Client: Which surface does this minibinder cover?

Consultant: A mostly helical face of a HEAT repeat domain-containing protein from Streptomycetaceae. The binder's two helices cross a patch of tryptophan and alanines, an acidic stretch, and an area around a cysteine. All structures and binding outcomes here are computed predictions, not measurements.

Client: Here is the target: MHHGHQEDELLSALRYAQSTSWAVRAAAGRRLAAWPEHAEALPALHRLLLDERDTGVTQETAEALLKRQDLPGLRAVLRALSQAESVDNSDHLDAEVSCDPRWSTDDGAAQLIAQLSVLARDGDPGVRSEALHFLGSTPAQYDARPAD

And the 66-residue starting binder: LPTRKDFIEDKKEKLAEVKAKFEKKLAEAKDTNPAKYEMLKKQYVMIVAFVEGKIAHYKKRLAAEQ

Structure prediction before any mutation:
């Protein structure tokens, strides 16, 4: 009887996400980012994005989700940012989006703007609010403007 | 599982990658779009400081846990 290797990897990452070690939790966040819409992974990712013990867990989880370069990864980060209770988590999550490497190329910035525009119409009001914040918060975005 | 040192090495690699991408974009803008060039320089400084801050944070956490 074969066990699914991806299921085993997911279960291990879910267990690691509860470790007392920030490095183990951060590694779990990186791995769980492969499943940003999975019923068990998504709540674990949300908790890791809002980690109360070390902003390194927050930063590594957010970076991994953003590295997907897709709507589910970006949505998960914006949702967590909308629910951040501490200034430290809010500032770090905001900075992960603002400093996404995609801003360093015209194509990457255009992709991010397109994704933020979709999420500005998301069903979750927190996601909409954060998407509009980044669309309006333009120094990192204006070099993609076609005015030239 | 990655160690704390592995996270530091990963951020050093990210820093080098960010610098290379921005330096290419700066070179492309330098003679063709001076306003974009100046804005890219400011963005470059911001992003480098952000990644360097992560490296410093992780080094501090590693030292505190030993």
């Amino acid at each position: 009887m074969h066990h699914g290797h991806q299921e085993d990897e997911l279960l291990s990452a879910l267990r690691y996400a509860q470790s007392t070690s920030w490095a183990v939790r951060a590694a779990a966040g990186r791995r769980l980012a492969a499943w940003p819409e999975h019923a068990e992974a998504l709540p674990a990712l949300h908790r890791l994005l809002l980690d109360e013990r070390d902003t390194g867990v927050t930063q590594e989880t957010a970076e991994a989700l953003l590295k997907r370069q897709d709507l589910p990864g970006l949505r998960a980060v914006l949702r967590a940012l909308s629910q951040a209770e501490s200034v430290d988590n809010s500032d770090h999550l905001d900075a992960e989006v603002s400093c996404d490497p995609r801003w360093s190329t015209d194509d990457g910035a255009a992709q991010l703007i397109a994704q933020l525009s979709v999420l500005a119409r998301d069903g979750d009001p927190g996601v909409r609010s954060e998407a509009l914040h980044f669309l309006g918060s333009t120094p990192a975005q204006y070099d993609a403007r076609p005015a030239d | 599982l990655p160690t704390r040192k592995d996270f530091i090495e990963d951020k050093k690699e990210k820093l080098a990658e960010v610098k290379a991408k921005f330096e290419k974009k700066l070179a492309e803008a330098k003679d063709t779009n001076p306003a974009k060039y100046e804005m890219l320089k400011k963005q470059y400084v911001m992003i480098v400081a952000f990644v360097e801050g992560k490296i410093a944070h992780y080094k501090k956490r590693l030292a505190a846990e030993q």

The first round changes the binder with Lys25Leu. How does it fare?

Consultant: It is a large predicted gain. In the first helix, Lys25 forms a salt bridge with target Asp106. Leucine instead rests against target Ser104 and Thr105, and binder Lys21 gains a hydrogen bond to that serine. Close packing may suit this spot better than a flexible charge pair. This variant becomes the current lead.

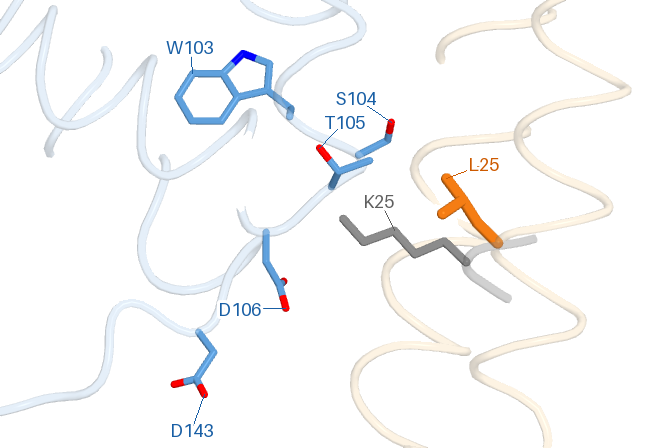
Lys25Leu, with the old side chain gray, the new one orange, and target residues including Ser104, Thr105 and Asp106 blue. These views use one predicted model apiece and draw its polar contacts as dashes; only those that persist from model to model count as bonds in the text.

Client: What about Phe50His with His57Phe?

Consultant: The calculation strongly disfavors this second-helix pair. His50 keeps phenylalanine's contact with target Ala95 and Cys99 and hydrogen-bonds to Glu96. Phe57 gives up hydrogen bonds to target Asp54 and Gln59 and shifts from Thr55 to Gly56, which binder Tyr58 no longer touches. Those lost bonds may be the cost, but neither change is isolated.

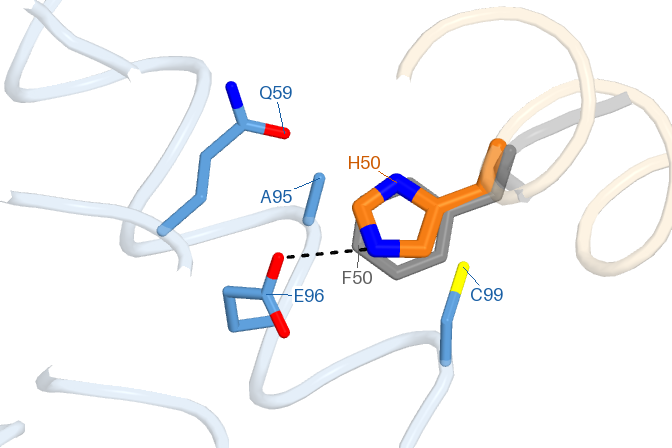
Phe50His beside target Ala95, Glu96 and Cys99.

Client: And Lys54Arg with Tyr58Arg?

Consultant: That is far less likely to bind, by the model. In the current lead's second helix, Lys54 pairs with target Glu63 and Glu96, while Tyr58 lies against target Trp22 and Gly56 and hydrogen-bonds to Glu60. The variant cannot be placed reliably, so its contacts are unknown. Losing the aromatic ring is one possible cause.

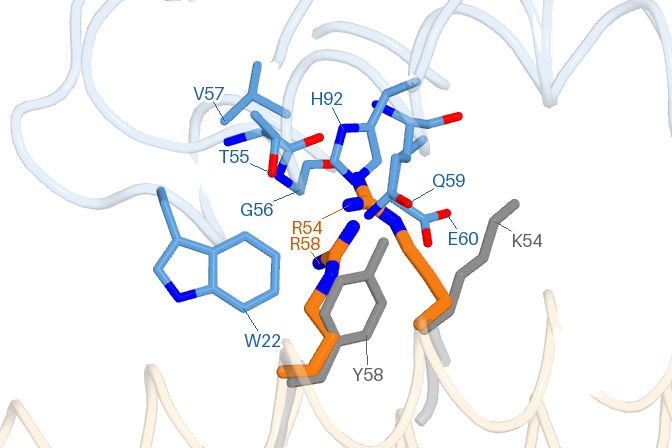
Lys54Arg and Tyr58Arg laid onto the earlier pose, near target Trp22, Gln59 and Glu60.

Client: What does Leu1Met do?

Consultant: The prediction is about level, so leucine stays. In the binder's opening loop, either side chain touches target Tyr16 and Val24, as one might expect of similarly sized hydrophobic residues.

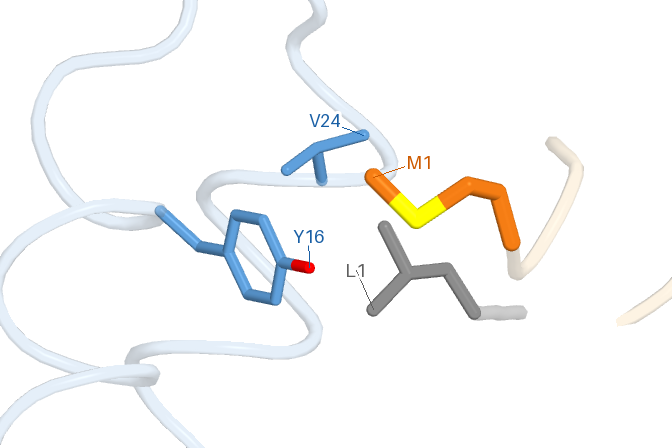
Leu1Met beside target Tyr16 and Val24.

Client: How about Phe50Asn with Arg61Asn?

Consultant: The calculation favors them, and both enter the current lead. Asn50 trades ring packing against target Ala95 and Glu96 for a hydrogen bond to Glu96, still touching Cys99. Late in the second helix, Asn61 stays against target Trp22 and replaces a salt bridge to Asp54 with a hydrogen bond. Binder Met46 also reaches target Ser98. Compact amides plausibly suit these carboxylates, though the credit cannot be divided.

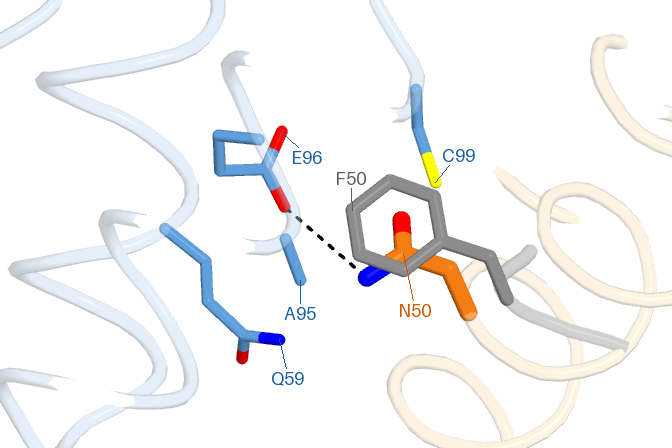
Phe50Asn near target Ala95, Glu96 and Cys99.

Client: What happens in the round with Pro2Trp?

Consultant: It is about as likely to bind, by the model, and is not kept. The loop proline touches target Ala27, whereas tryptophan leans on target Arg30, which loses its salt bridge to binder Asp10. The effects may cancel.

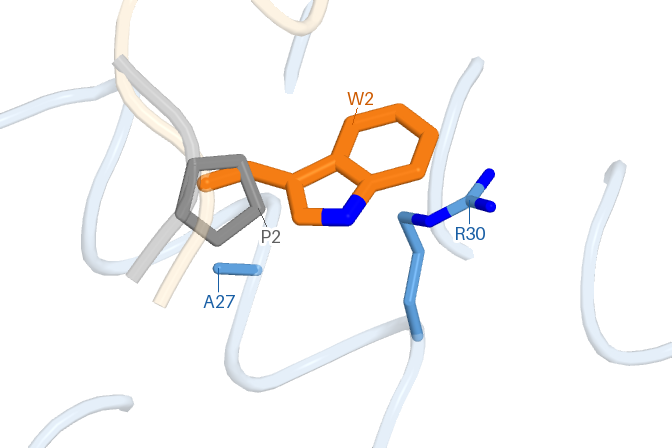
Pro2Trp with target Ala27 and Arg30.

Client: And Lys54Gln?

Consultant: It is neither favored nor disfavored by the calculation. Glutamine still touches target Gln59 but loses the salt bridges to Glu63 and Glu96, while binder Asn50 gains a hydrogen bond to target Gln59. The charge here seems dispensable, or compensated. Lysine stays.

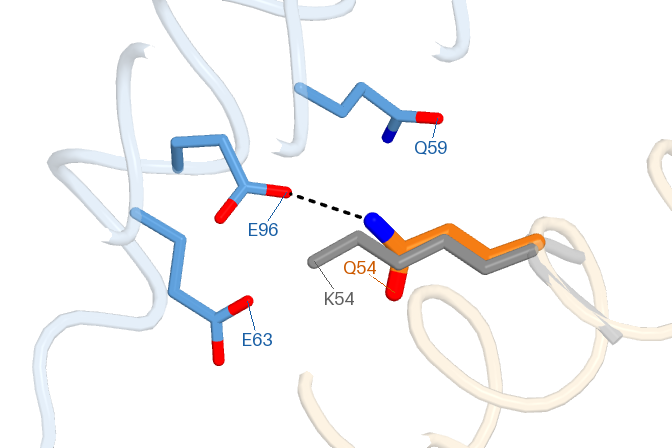
Lys54Gln among target Gln59, Glu63 and Glu96.

Client: What of Lys21Met with Asn61Ser?

Consultant: There is no clear predicted difference, and neither is carried forward. Met21 rests on target Pro101, replacing hydrogen bonds to its backbone and to Ser104. Ser61 scarcely reaches asparagine's partners, target Trp22 and Asp54. Binder Leu25 and Gln43 pick up contacts with target Ser104, perhaps offsetting those losses.

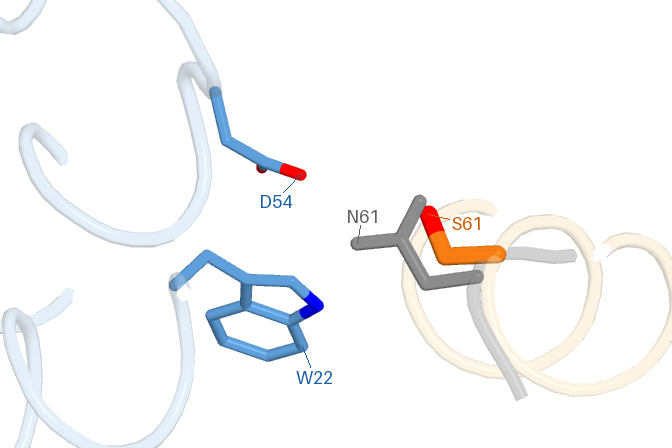
Asn61Ser near target Trp22 and Asp54.

Client: How do Phe7Leu and Tyr58Trp fare together?

Consultant: They bring a large predicted loss. In the current lead, first-helix Phe7 nestles among target Trp22, Ala23, Ala26, Ala27, Arg30 and Glu60, sharing the tryptophan and glutamate with binder Tyr58. No trustworthy arrangement emerges for the variant. Shrinking one side chain while enlarging the other may spoil their joint fit.

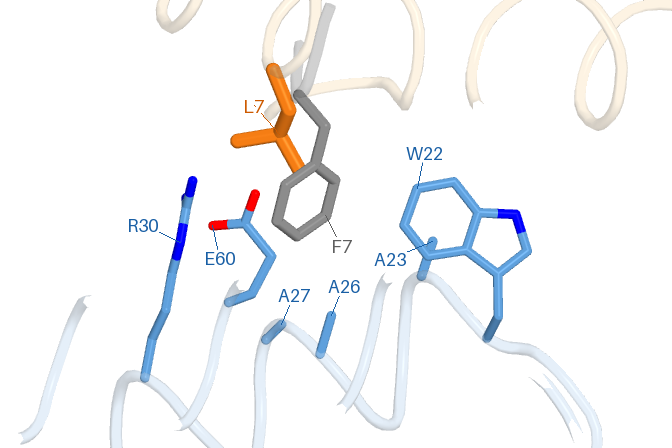
Phe7Leu laid onto the earlier pose, among target Trp22, Ala23, Ala26 and Ala27.

Client: And Phe22Asp?

Consultant: The calculation is indifferent. Phe22, in the first helix, lies against target Ser104, which aspartate only grazes. Binder Lys21 and Gln43 lose their hydrogen bonds to the target, while Leu25 settles against target Ser104 and Thr105. The ring appears inessential, though it stays.

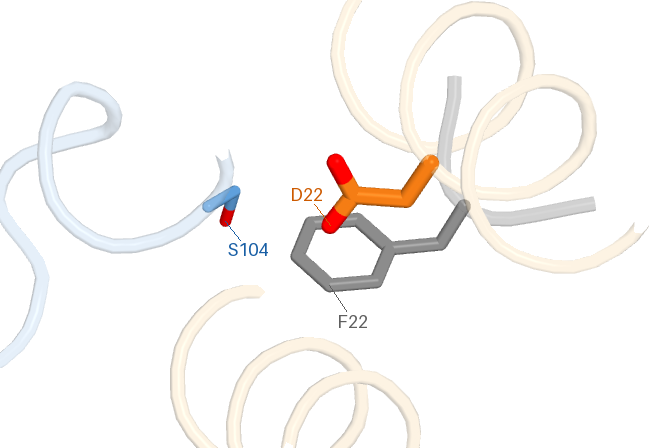
Phe22Asp beside target Ser104.

Client: What does Met46Thr give?

Consultant: Essentially the same predicted binding. From the second helix, methionine contacts target Ser98 and Cys99, while threonine only brushes Cys99. That packing seems to contribute little. The current lead keeps methionine.

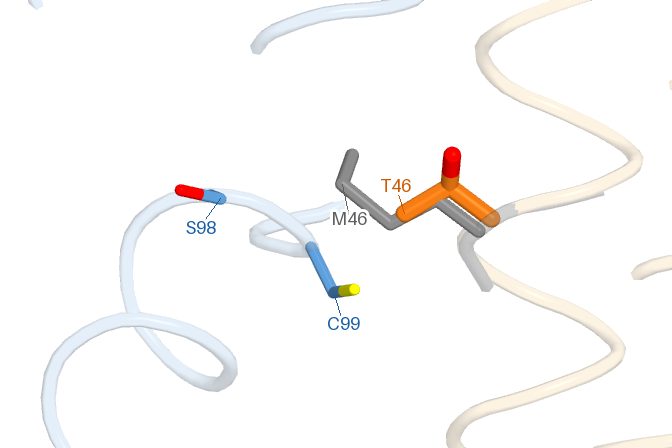
Met46Thr near target Ser98 and Cys99.

Client: How does the round with Asn61Lys go?

Consultant: It is a predicted tie, so asparagine remains. Lysine keeps the contact with target Trp22 and turns the hydrogen bond to Asp54 into a salt bridge. A positive charge apparently adds little here.

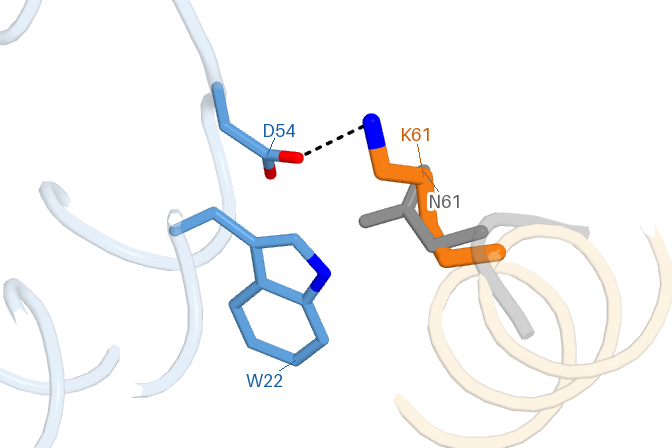
Asn61Lys with target Trp22 and Asp54.

Client: And His57Glu?

Consultant: It is less likely to bind, by the model. Histidine hydrogen-bonds to target Asp54. Glutamate bonds to target Thr55 and Gln59 instead, but puts a negative charge beside Asp54, and repulsion probably outweighs the new bonds. Binder Gln43 also loses its packing against target Trp103.

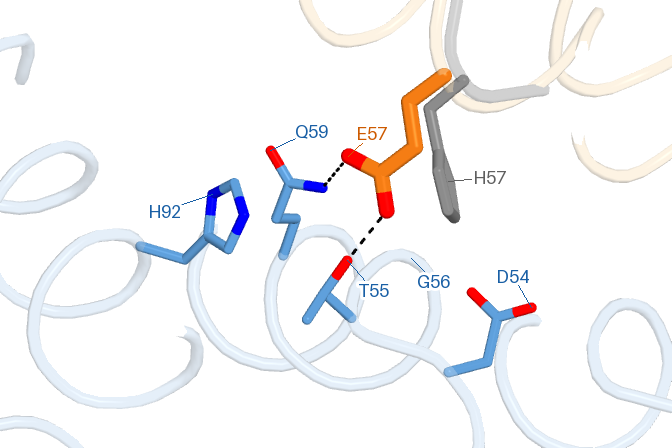
His57Glu among target Asp54, Thr55 and Gln59.

Client: What about Phe7Leu with Gln43Ile?

Consultant: The pair is heavily disfavored by the calculation. Leu7 holds on to target Trp22 and Arg30 but loses the alanines and Glu60. In the second helix, Ile43 touches target Trp103 without glutamine's hydrogen bond to its backbone, and binder Lys21 loses its bond to target Pro101. Both variants containing Leu7 fare badly, suggesting the ring matters, but that change never appears alone.

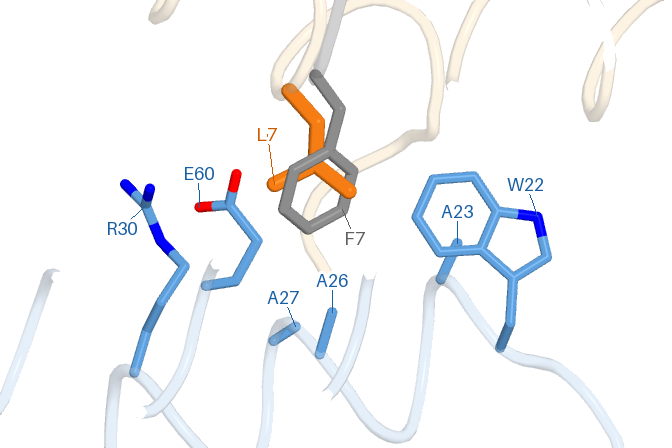
Phe7Leu with target Trp22, Ala23, Ala26, Ala27, Arg30 and Glu60.

Client: How does Met46Glu compare?

Consultant: It is a predicted loss. Glutamate leaves target Ser98 and hardly reaches Cys99. Threonine sheds the same packing without penalty, so the likelier cause is added negative charge near an acidic surface.

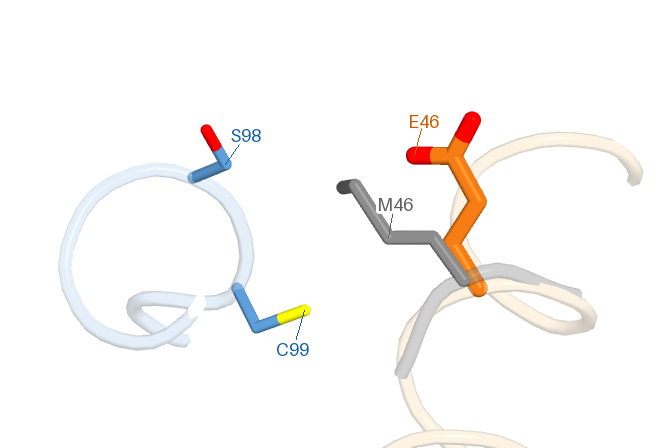
Met46Glu beside target Ser98 and Cys99.

Client: And Lys11Gly?

Consultant: The prediction hardly moves, and lysine is retained. This first-helix residue forms salt bridges with target Glu60 and Glu63 but also sits near the positive Arg30. Glycine makes no lasting contact, so attraction and repulsion may vanish together. Binder His57 gains packing against target Asp54.

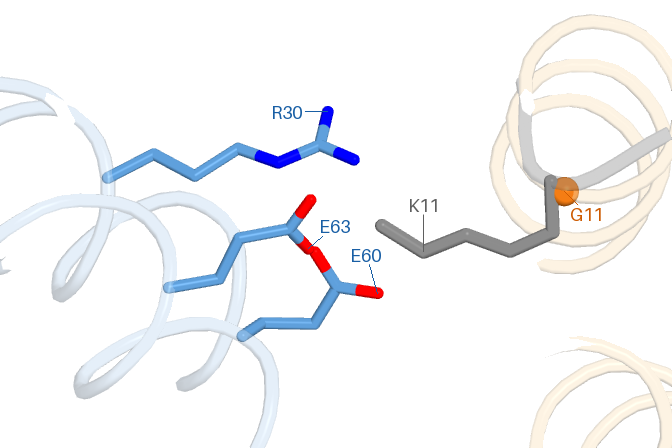
Lys11Gly near target Arg30, Glu60 and Glu63.

Client: What does Arg4Thr do?

Consultant: It makes the design more likely to bind, by the model, and joins the current lead. Early in the first helix, arginine hydrogen-bonds to target Ser21 and lies against Trp22. Threonine both touches that tryptophan and hydrogen-bonds to it. A short, less flexible side chain may secure this spot more cheaply.

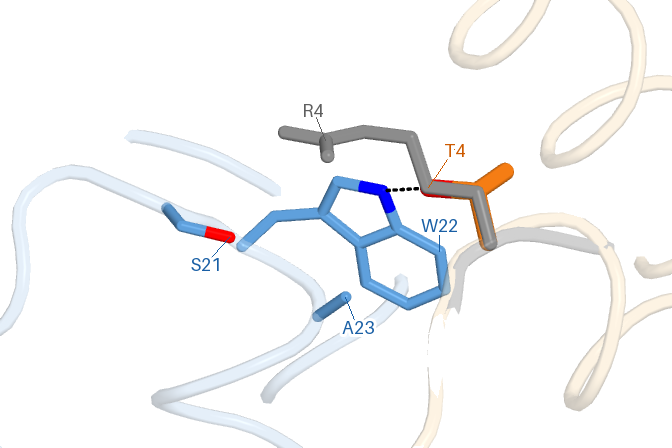
Arg4Thr beside target Ser21, Trp22 and Ala23.

Client: Which design ranks highest overall?

Consultant: The one carrying Arg4Thr, Lys25Leu, Phe50Asn and Arg61Asn. It has a confidently modelled interface and is predicted to be far more likely to bind than the start.

Its sequence is: LPTTKDFIEDKKEKLAEVKAKFEKLLAEAKDTNPAKYEMLKKQYVMIVANVEGKIAHYKKNLAAEQ

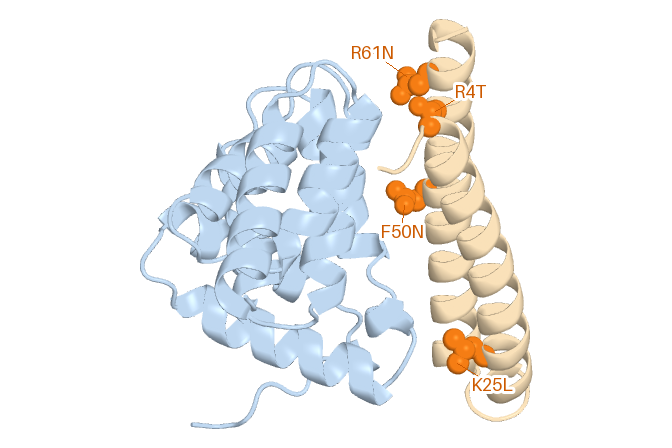
The final complex, with the target pale blue, the binder pale orange, and side chains that differ from the start as orange spheres.

Client: So what does this target want from a binder?

Consultant: The predictions favor keeping the binder's aromatic Phe7 and Tyr58 around target Trp22 and Glu60, though that evidence comes from paired changes. They favor compact hydrogen-bonding residues as well: binder Thr4 at target Trp22, His57 at target Asp54, and, as a pair, Asn50 and Asn61 at target Glu96 and Asp54. Leucine is preferred to lysine at binder position 25, although its contacts come and go between models and are absent from the final one.

Binder positions 1, 2, 11, 22, 54 and 61 tolerate the single changes tried, so a salt bridge is not necessarily important. The predictions argue against negative charge at binder positions 46 and 57, and against combinations that shrink Phe7, replace Tyr58 or remove hydrogen bonding at position 57.